Client: A tryptophan on a strand, flanked by hydrophobic and acidic side chains, marks this site on the bacterial ribosomal silencing factor RsfS.

The target sequence: MNQAQTQPASSGAAAPPIADDPDSLHALVLKSLDDDQAQDVVSIPLEGKTAIADHMVIASGRSSRQVAAIAQKLGERIKQGGFGSVRIEGLPAADWVLVDAGDVIVHVFRPEVRGFYNLERMWGFGDGASAGAA

The starting 74-residue minibinder: SREELAEALRRFIREEGITALELGSQIIEAWREVRDALDRDPDASEALRRRVDALFAEAFPVAIYLSLEERARQ

A model of the two together, with the target as the first chain:
Amino acid sequence: MNQAQTQPASSGAAAPPIADDPDSLHALVLKSLDDDQAQDVVSIPLEGKTAIADHMVIASGRSSRQVAAIAQKLGERIKQGGFGSVRIEGLPAADWVLVDAGDVIVHVFRPEVRGFYNLERMWGFGDGASAGAA
Amino acid sequence: SREELAEALRRFIREEGITALELGSQIIEAWREVRDALDRDPDASEALRRRVDALFAEAFPVAIYLSLEERARQ
């Protein structure tokens, strides 16, 4: 029994982020994005950066239609999960949609818009974050 | 400068009565319209295309930052 327990057989693509608490809003958000096949999902803990939320989650959809569907289904699932009201902005254009669930803020972008997104540049307005990426 | 741009866009948001996210959507639409026009112009230079993308790349992250700023005031 002391072999084959560290087998990353499905490590072909970047692993989606994992929430610490499986019953949390954060866990629900990550699962909803995964279920709807959102791409390039990144979860950023906001502890030490800003107090507006606990996490910022960023994802991409392949089209405006998918971006809108991801955002609307996420909002529905958050409400059904008992986590309260959700504010969704950016419809119907759906190039950039904000899903504000209070403790978790979610941004969903089209791929061509996502390519201009840069986490280090965004946080550079209020903080000198050390970023190695170019 | 980026801070001058942020102040100008913040003022525009307030004067127009829109959100930062609505501004971001308008920036994306304007970028697409310009890019589509350049794609139709056989004389459009690659340098001009890059300048248009650079302007979008400067403005769009500011709209994202302003959306977080608006949330913090709520």
């Amino acid at each position: 029994m002391n072999q084959a327990q560290t087998q990353p057989a499905s490590s072909g693509a970047a692993a989606p982020p994992i929430a610490d608490d499986p019953d949390s809003l954060h866990a629900l958000v990550l699962k909803s994005l995964d279920d709807d096949q959102a791409q390039d999902v990144v979860s950023i803990p906001l502890e030490g950066k800003t107090a507006i939320a606990d996490h910022m989650v960023i994802a991409s959809g392949r089209s405006s239609r998918q971006v809108a569907a991801i955002a609307q289904k996420l909002g529905e699932r958050i409400k059904q999960g008992g986590f309260g009201s959700v504010r969704i902005e950016g419809l119907p254009a759906a190039d950039w949609v904000l899903v504000d669930a209070g403790d978790v803020i979610v941004h969903v972008f089209r791929p061509e818009v996502r390519g201009f997104y840069n986490l280090e540049r965004m946080w550079g307005f209020g903080d000198g974050a050390s970023a190695g990426a170019a | 400068s980026r801070e001058e741009l942020a102040e100008a866009l913040r003022r525009f948001i307030r004067e127009e009565g829109i959100t930062a996210l609505e501004l971001g959507s308008q920036i994306i639409e304007a970028w697409r319209e310009v890019r589509d026009a350049l794609d139709r112009d056989p004389d459009a230079s690659e340098a001009l295309r890059r300048r248009v993308d650079a302007l979008f790349a400067e403005a769009f992250p500011v709209a994202i930052y302003l959306s977080l700023e608006e949330r913090a005031r709520q």

How do they meet?

Consultant: The binder's second and third helices cover that tryptophan, target Trp96, and reach across to target Phe116. Every structure and binding effect here is a prediction, not an experimental finding. Substitutions are always in the binder, and the residues they contact are the target's. Each round is compared with the baseline, the best design so far.

Client: Estimate whether valine in place of Leu21, with tryptophan in place of Ser67, improves, impairs, or maintains binding.

Consultant: Likely improves it greatly, and both enter the baseline. On helix 2, Val21 keeps leucine's contacts with Glu89, Trp96 and Leu98. On helix 3, where serine touched only Trp96, Trp67 covers Leu98, Asp100 and Ile105 and hydrogen-bonds to Glu89. Wider coverage plausibly helps, though neither substitution is isolated.

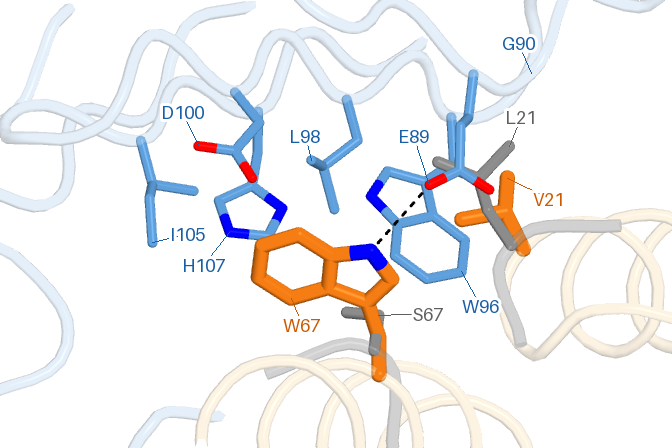
Val21 and Trp67 near target Glu89, Trp96 and Leu98, with old side chains gray, new ones orange and target residues blue. The close-ups each come from a single predicted structure, whose polar contacts are dashed; a bond that most other predictions lack is treated as absent in the text.

Client: Does leucine in place of Val21, with methionine in place of Ile64, reduce affinity?

Consultant: Yes, predicted affinity falls sharply. Leu21 meets the same residues as valine. Met64, on helix 3, keeps Trp96 and Met122 but trades Tyr117 for Leu119. Compact, branched side chains may fit better against Trp96, but either change could be responsible.

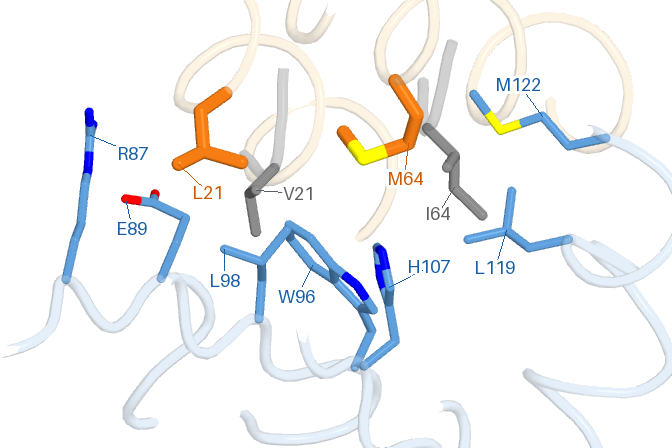
Met64 and Leu21 with target Trp96, Leu98 and Met122.

Client: Rate leucine in place of Ala57: helps, hurts, or neutral?

Consultant: Hurts, by prediction. Alanine on helix 3 rests against Phe116, whereas leucine finds no lasting partner, and binder Phe60 loses Val113 and Phe116. The extra bulk probably disturbs a close fit.

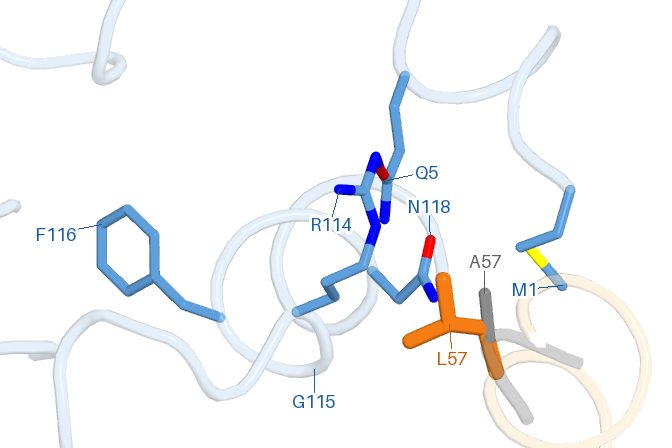
Leu57 with target Gly115 and Phe116.

Client: Estimate the effect of asparagine in place of Arg2, arginine in place of Ile28 and alanine in place of Arg32.

Consultant: Likely a severe impairment, with no reliable bound arrangement. In the baseline, Arg2 touches Phe125, Ile28 lies against Asp95, Val113 and Phe116, and Arg32 forms salt bridges with Asp95 and Glu112. Removing those bridges while pushing a charge toward hydrophobic surface could explain it.

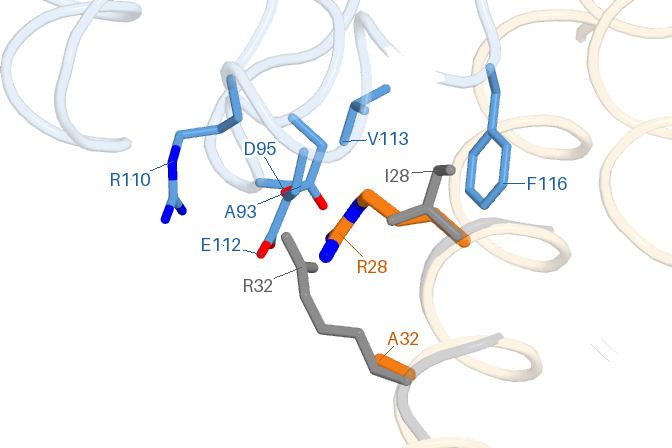
Arg28 and Ala32 laid onto the earlier pose, near target Asp95, Glu112 and Val113.

Client: Does valine in place of Ile64, with glutamate in place of Tyr65, reduce affinity?

Consultant: No, modelled affinity seems steady, and the baseline stands. Val64 retains Trp96, Tyr117 and Met122, so a smaller branched residue appears adequate. Glu65 exchanges tyrosine's contacts with Phe125 and Gly126 for Met122, suggesting those contacts are dispensable.

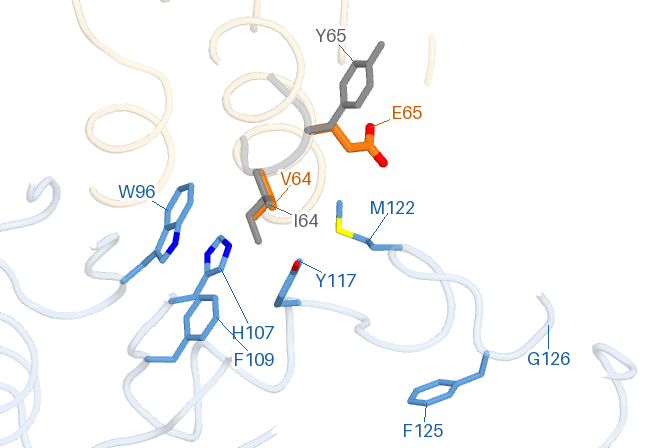
Val64 and Glu65 with target Tyr117, Met122 and Phe125.

Client: Rate asparagine in place of Ser25: helps, hurts, or neutral?

Consultant: Helps, in the prediction, and it is carried forward. Serine on helix 2 only grazed Ala93. Asparagine sits against Ala93 and Trp96 and hydrogen-bonds to the backbone of Asp95 and Trp96. Its longer amide side chain apparently reaches groups that serine cannot.

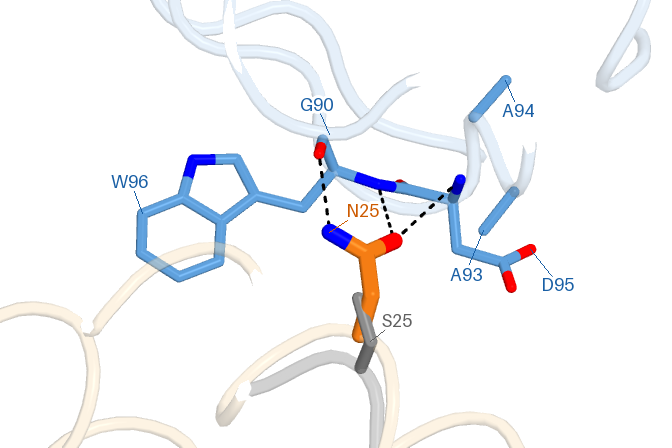
Asn25 with target Ala93, Asp95 and Trp96.

Client: Estimate the effect of threonine in place of Asn25, leucine in place of Tyr65 and tyrosine in place of Trp67.

Consultant: Likely much weaker binding. The binder shifts, and Thr25 lacks asparagine's backbone hydrogen bonds. Leu65 moves from Phe125 and Gly126 to Met122, while Tyr67 gains a hydrogen bond to Asp100 but loses Ile105. The previous round makes the missing asparagine a reasonable suspect.

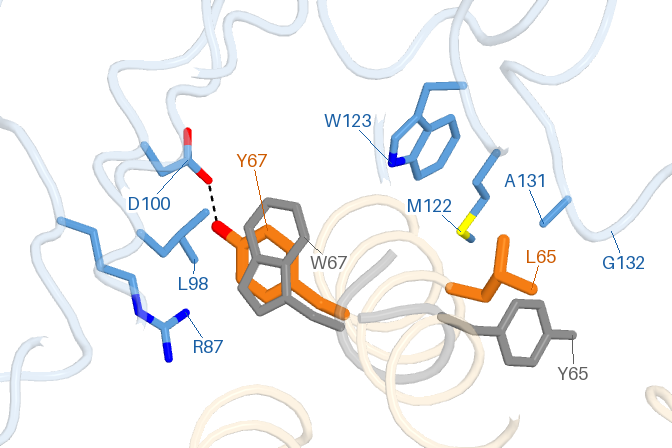
Tyr67 and Leu65 with target Leu98, Asp100 and Met122.

Client: Does affinity drop with lysine in place of Ala20, tyrosine in place of Arg32 and phenylalanine in place of Arg71?

Consultant: Yes, it is expected to drop steeply, and no dependable complex emerges. Ala20 only brushes Trp96, but Arg32 pairs with Asp95 and Glu112, and Arg71 on helix 3 with Asp100. Neutral rings cannot replace those salt bridges, which may account for the loss.

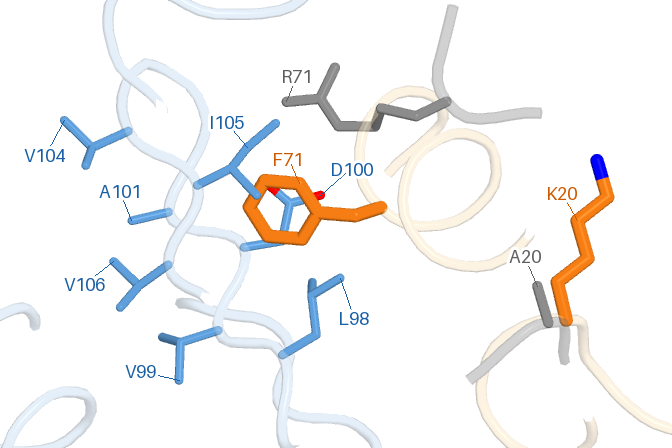
Phe71 and Lys20 laid onto the earlier pose, with target Leu98, Asp100 and Ile105.

Client: Rate tryptophan in place of Phe60, with alanine in place of Leu68.

Consultant: Predicted to hurt. On helix 3, Trp60 keeps Phe109 and Val113 and adds Phe116 and Tyr117, but leaves Trp96. Ala68 contacts Trp123 alone, where leucine skimmed Ile52, Met56 and Trp123. Uncovering Trp96 or shrinking residue 68 could each be costly.

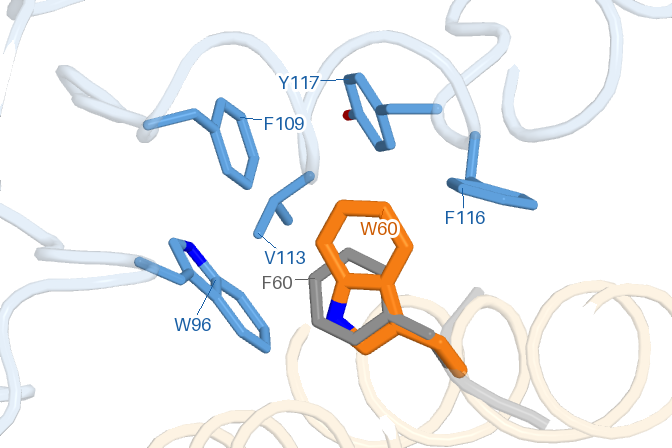
Trp60 with target Trp96, Phe109 and Phe116.

Client: Estimate the effect of serine in place of Arg35, asparagine in place of Phe60 and leucine in place of Ala63.

Consultant: Likely impairs binding. Ser35 on helix 2 forfeits a salt bridge to Glu112. Asn60 hydrogen-bonds to the Phe116 backbone but abandons Trp96, Phe109 and Val113, a patch better suited to a nonpolar ring. Leu63's closer contact with Trp96 apparently cannot compensate.

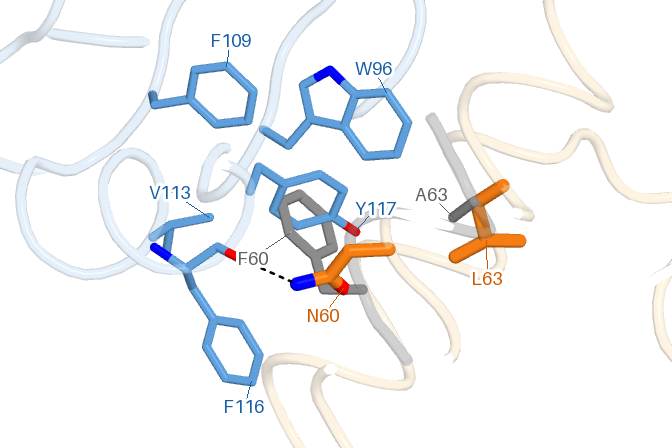
Asn60 and Leu63 with target Trp96, Phe116 and Tyr117.

Client: Does affinity drop with valine in place of Ile28, alanine in place of Pro61 and tyrosine in place of Leu68?

Consultant: No, computed affinity rises, and all three join the baseline. Val28 keeps Asp95 and Val113. Ala61 meets Tyr117, where proline had no stable contact, and may suit the helix better. Tyr68 replaces leucine's glancing contacts with packing against His107, Met122 and Trp123, plus a hydrogen bond to His107. The credit cannot be divided.

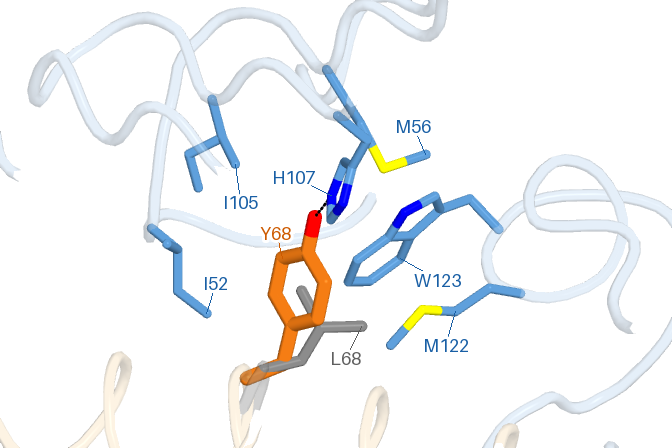
Tyr68 with target His107, Met122 and Trp123.

Client: Rate leucine in place of Val21, with tyrosine in place of Asn25.

Consultant: Predicted to hurt badly. Leu21 loses Leu98, and Tyr25 bonds to the backbone of Gly90 and Trp96, giving up Asp95. The binder shifts, and its Thr19 parts from Glu89. The larger side chains may crowd the surface around Trp96.

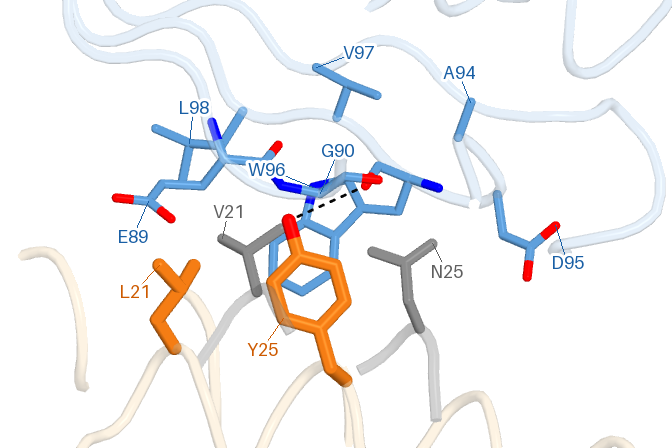
Tyr25 and Leu21 with target Gly90, Trp96 and Leu98.

Client: Estimate whether lysine in place of Val21 improves, impairs, or maintains binding.

Consultant: Likely impairs it greatly. Lysine hydrogen-bonds to the Trp96 backbone but loses Leu98 and makes no salt bridge with nearby Glu89. The binder moves, separating its Thr19 from Glu89 and its Asn25 from Ala93. This position seems to need something short and nonpolar.

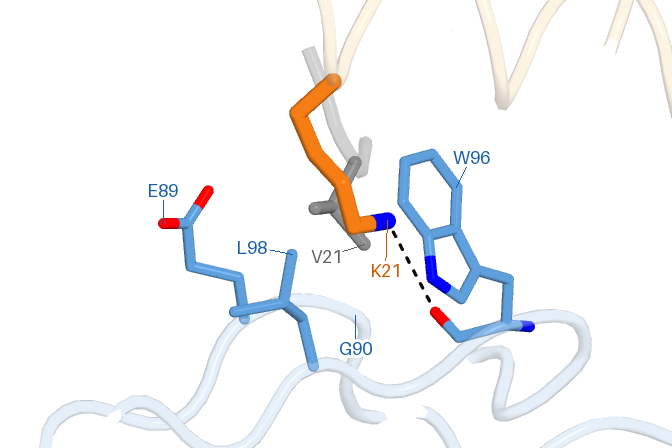
Lys21 with target Glu89, Trp96 and Leu98.

Client: Does lysine in place of Glu58 reduce affinity?

Consultant: No, predicted affinity is about level, so the baseline stays. Neither side chain at this helix 3 position engages the target consistently, which probably explains why reversing the charge matters little.

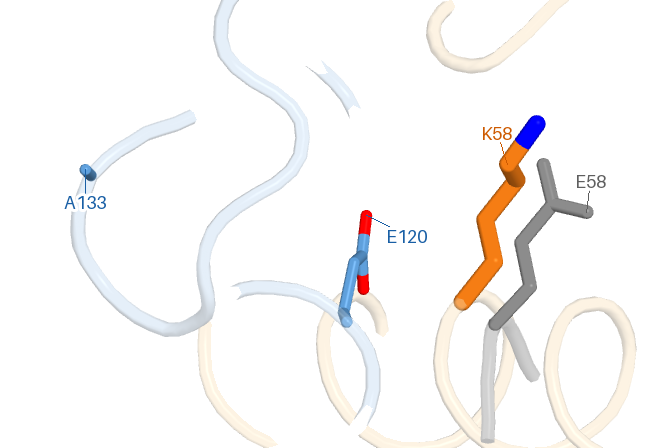
Lys58 with target Glu120 and Ala133.

Client: Rate isoleucine in place of both Val21 and Val28.

Consultant: Expected to hurt. Both retain their partners and Ile28 adds Phe116, while binder Trp67 loses its hydrogen bond to Glu89. That bond also disappeared in the favorable Asn25 round, so the contacts don't clearly explain this result.

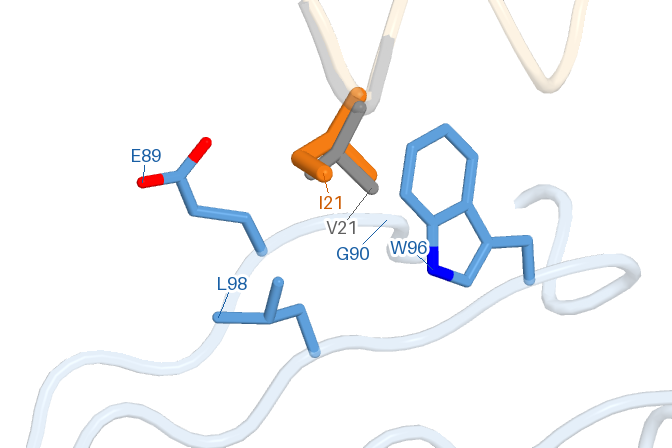
Ile21 with target Glu89, Trp96 and Leu98.

Client: Estimate the effect of leucine in place of Arg32, phenylalanine in place of Arg35 and tryptophan in place of Tyr68.

Consultant: Likely a large loss of binding. Helix 2's salt bridges to Asp95 and Glu112 vanish. Trp68 turns toward Leu46, Ile52, Met56 and Ile105, surrendering the His107 hydrogen bond. Added hydrophobic surface seems a poor exchange for these polar pairings.

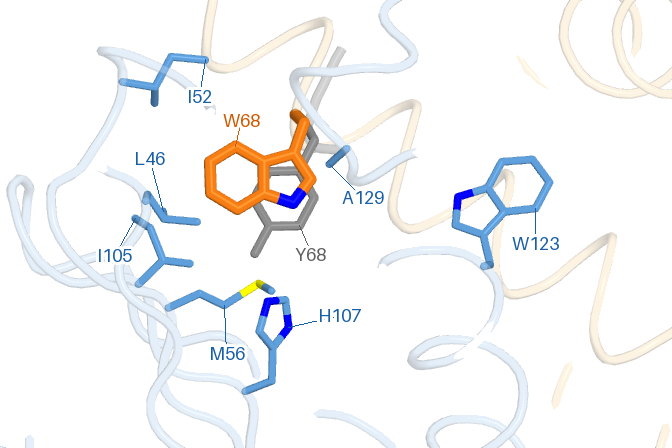
Trp68 with target Ile52, Met56 and His107.

Client: Does methionine in place of Ala20, with lysine in place of Tyr68, reduce affinity?

Consultant: Yes, modelled affinity falls a long way, and the binder sits differently. Where alanine grazed Trp96, Met20 contacts Leu98 and bonds through its backbone to Glu89. Lys68 leaves His107, Met122 and Trp123 for a salt bridge with Asp100, which apparently cannot make up for the lost arrangement.

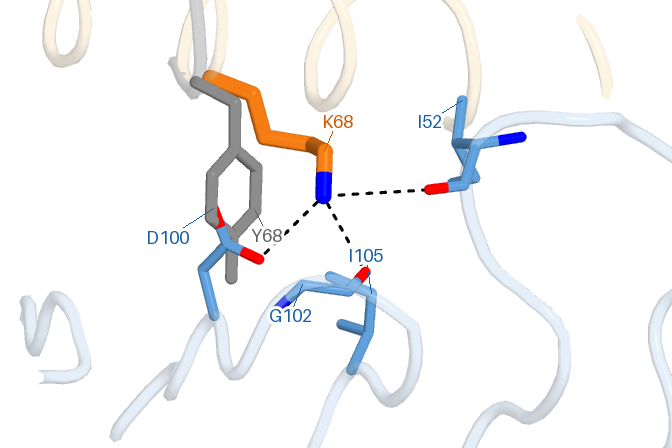
Lys68 near target Ile52, Asp100 and Gly102, with the old binder laid onto the new pose.

Client: Which design is best overall?

Consultant: The one carrying Val21, Asn25, Val28, Ala61, Trp67 and Tyr68. It is predicted to bind far better than the start, with a confidently modelled interface.

Its sequence: SREELAEALRRFIREEGITAVELGNQIVEAWREVRDALDRDPDASEALRRRVDALFAEAFAVAIYLWYEERARQ

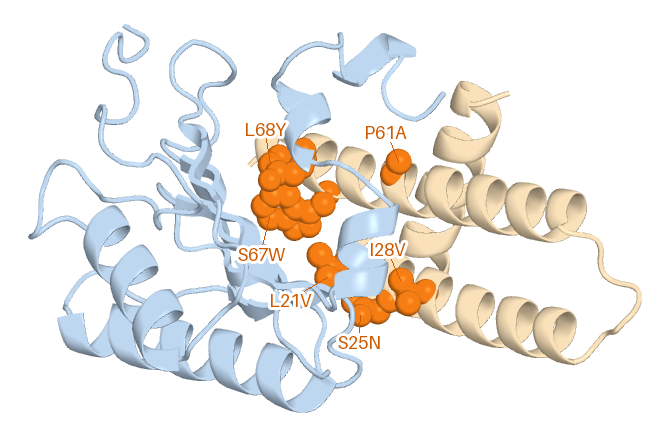
The final complex, with the target pale blue, the binder pale orange and side chains changed from the start as orange spheres.

Client: What does this target want from a binder?

Consultant: The predictions favor close hydrophobic packing around target Trp96: valine at binder position 21, phenylalanine at 60, and isoleucine or valine at 64. Beside these, Asn25 bonds to the target's backbone. Small residues suit 28, 57 and 61, while aromatics able to hydrogen-bond, Trp67 and Tyr68, extend the coverage. Arginines at 32, 35 and 71 pair with target Asp95, Glu112 and Asp100.

They disfavor bulk at 21 and 57, lysine at 21 or 68, replacing Asn25 or Phe60, and stripping away the salt bridges. Single substitutions support the preferences at 21, 25 and 57; the rest are inferred from combined changes.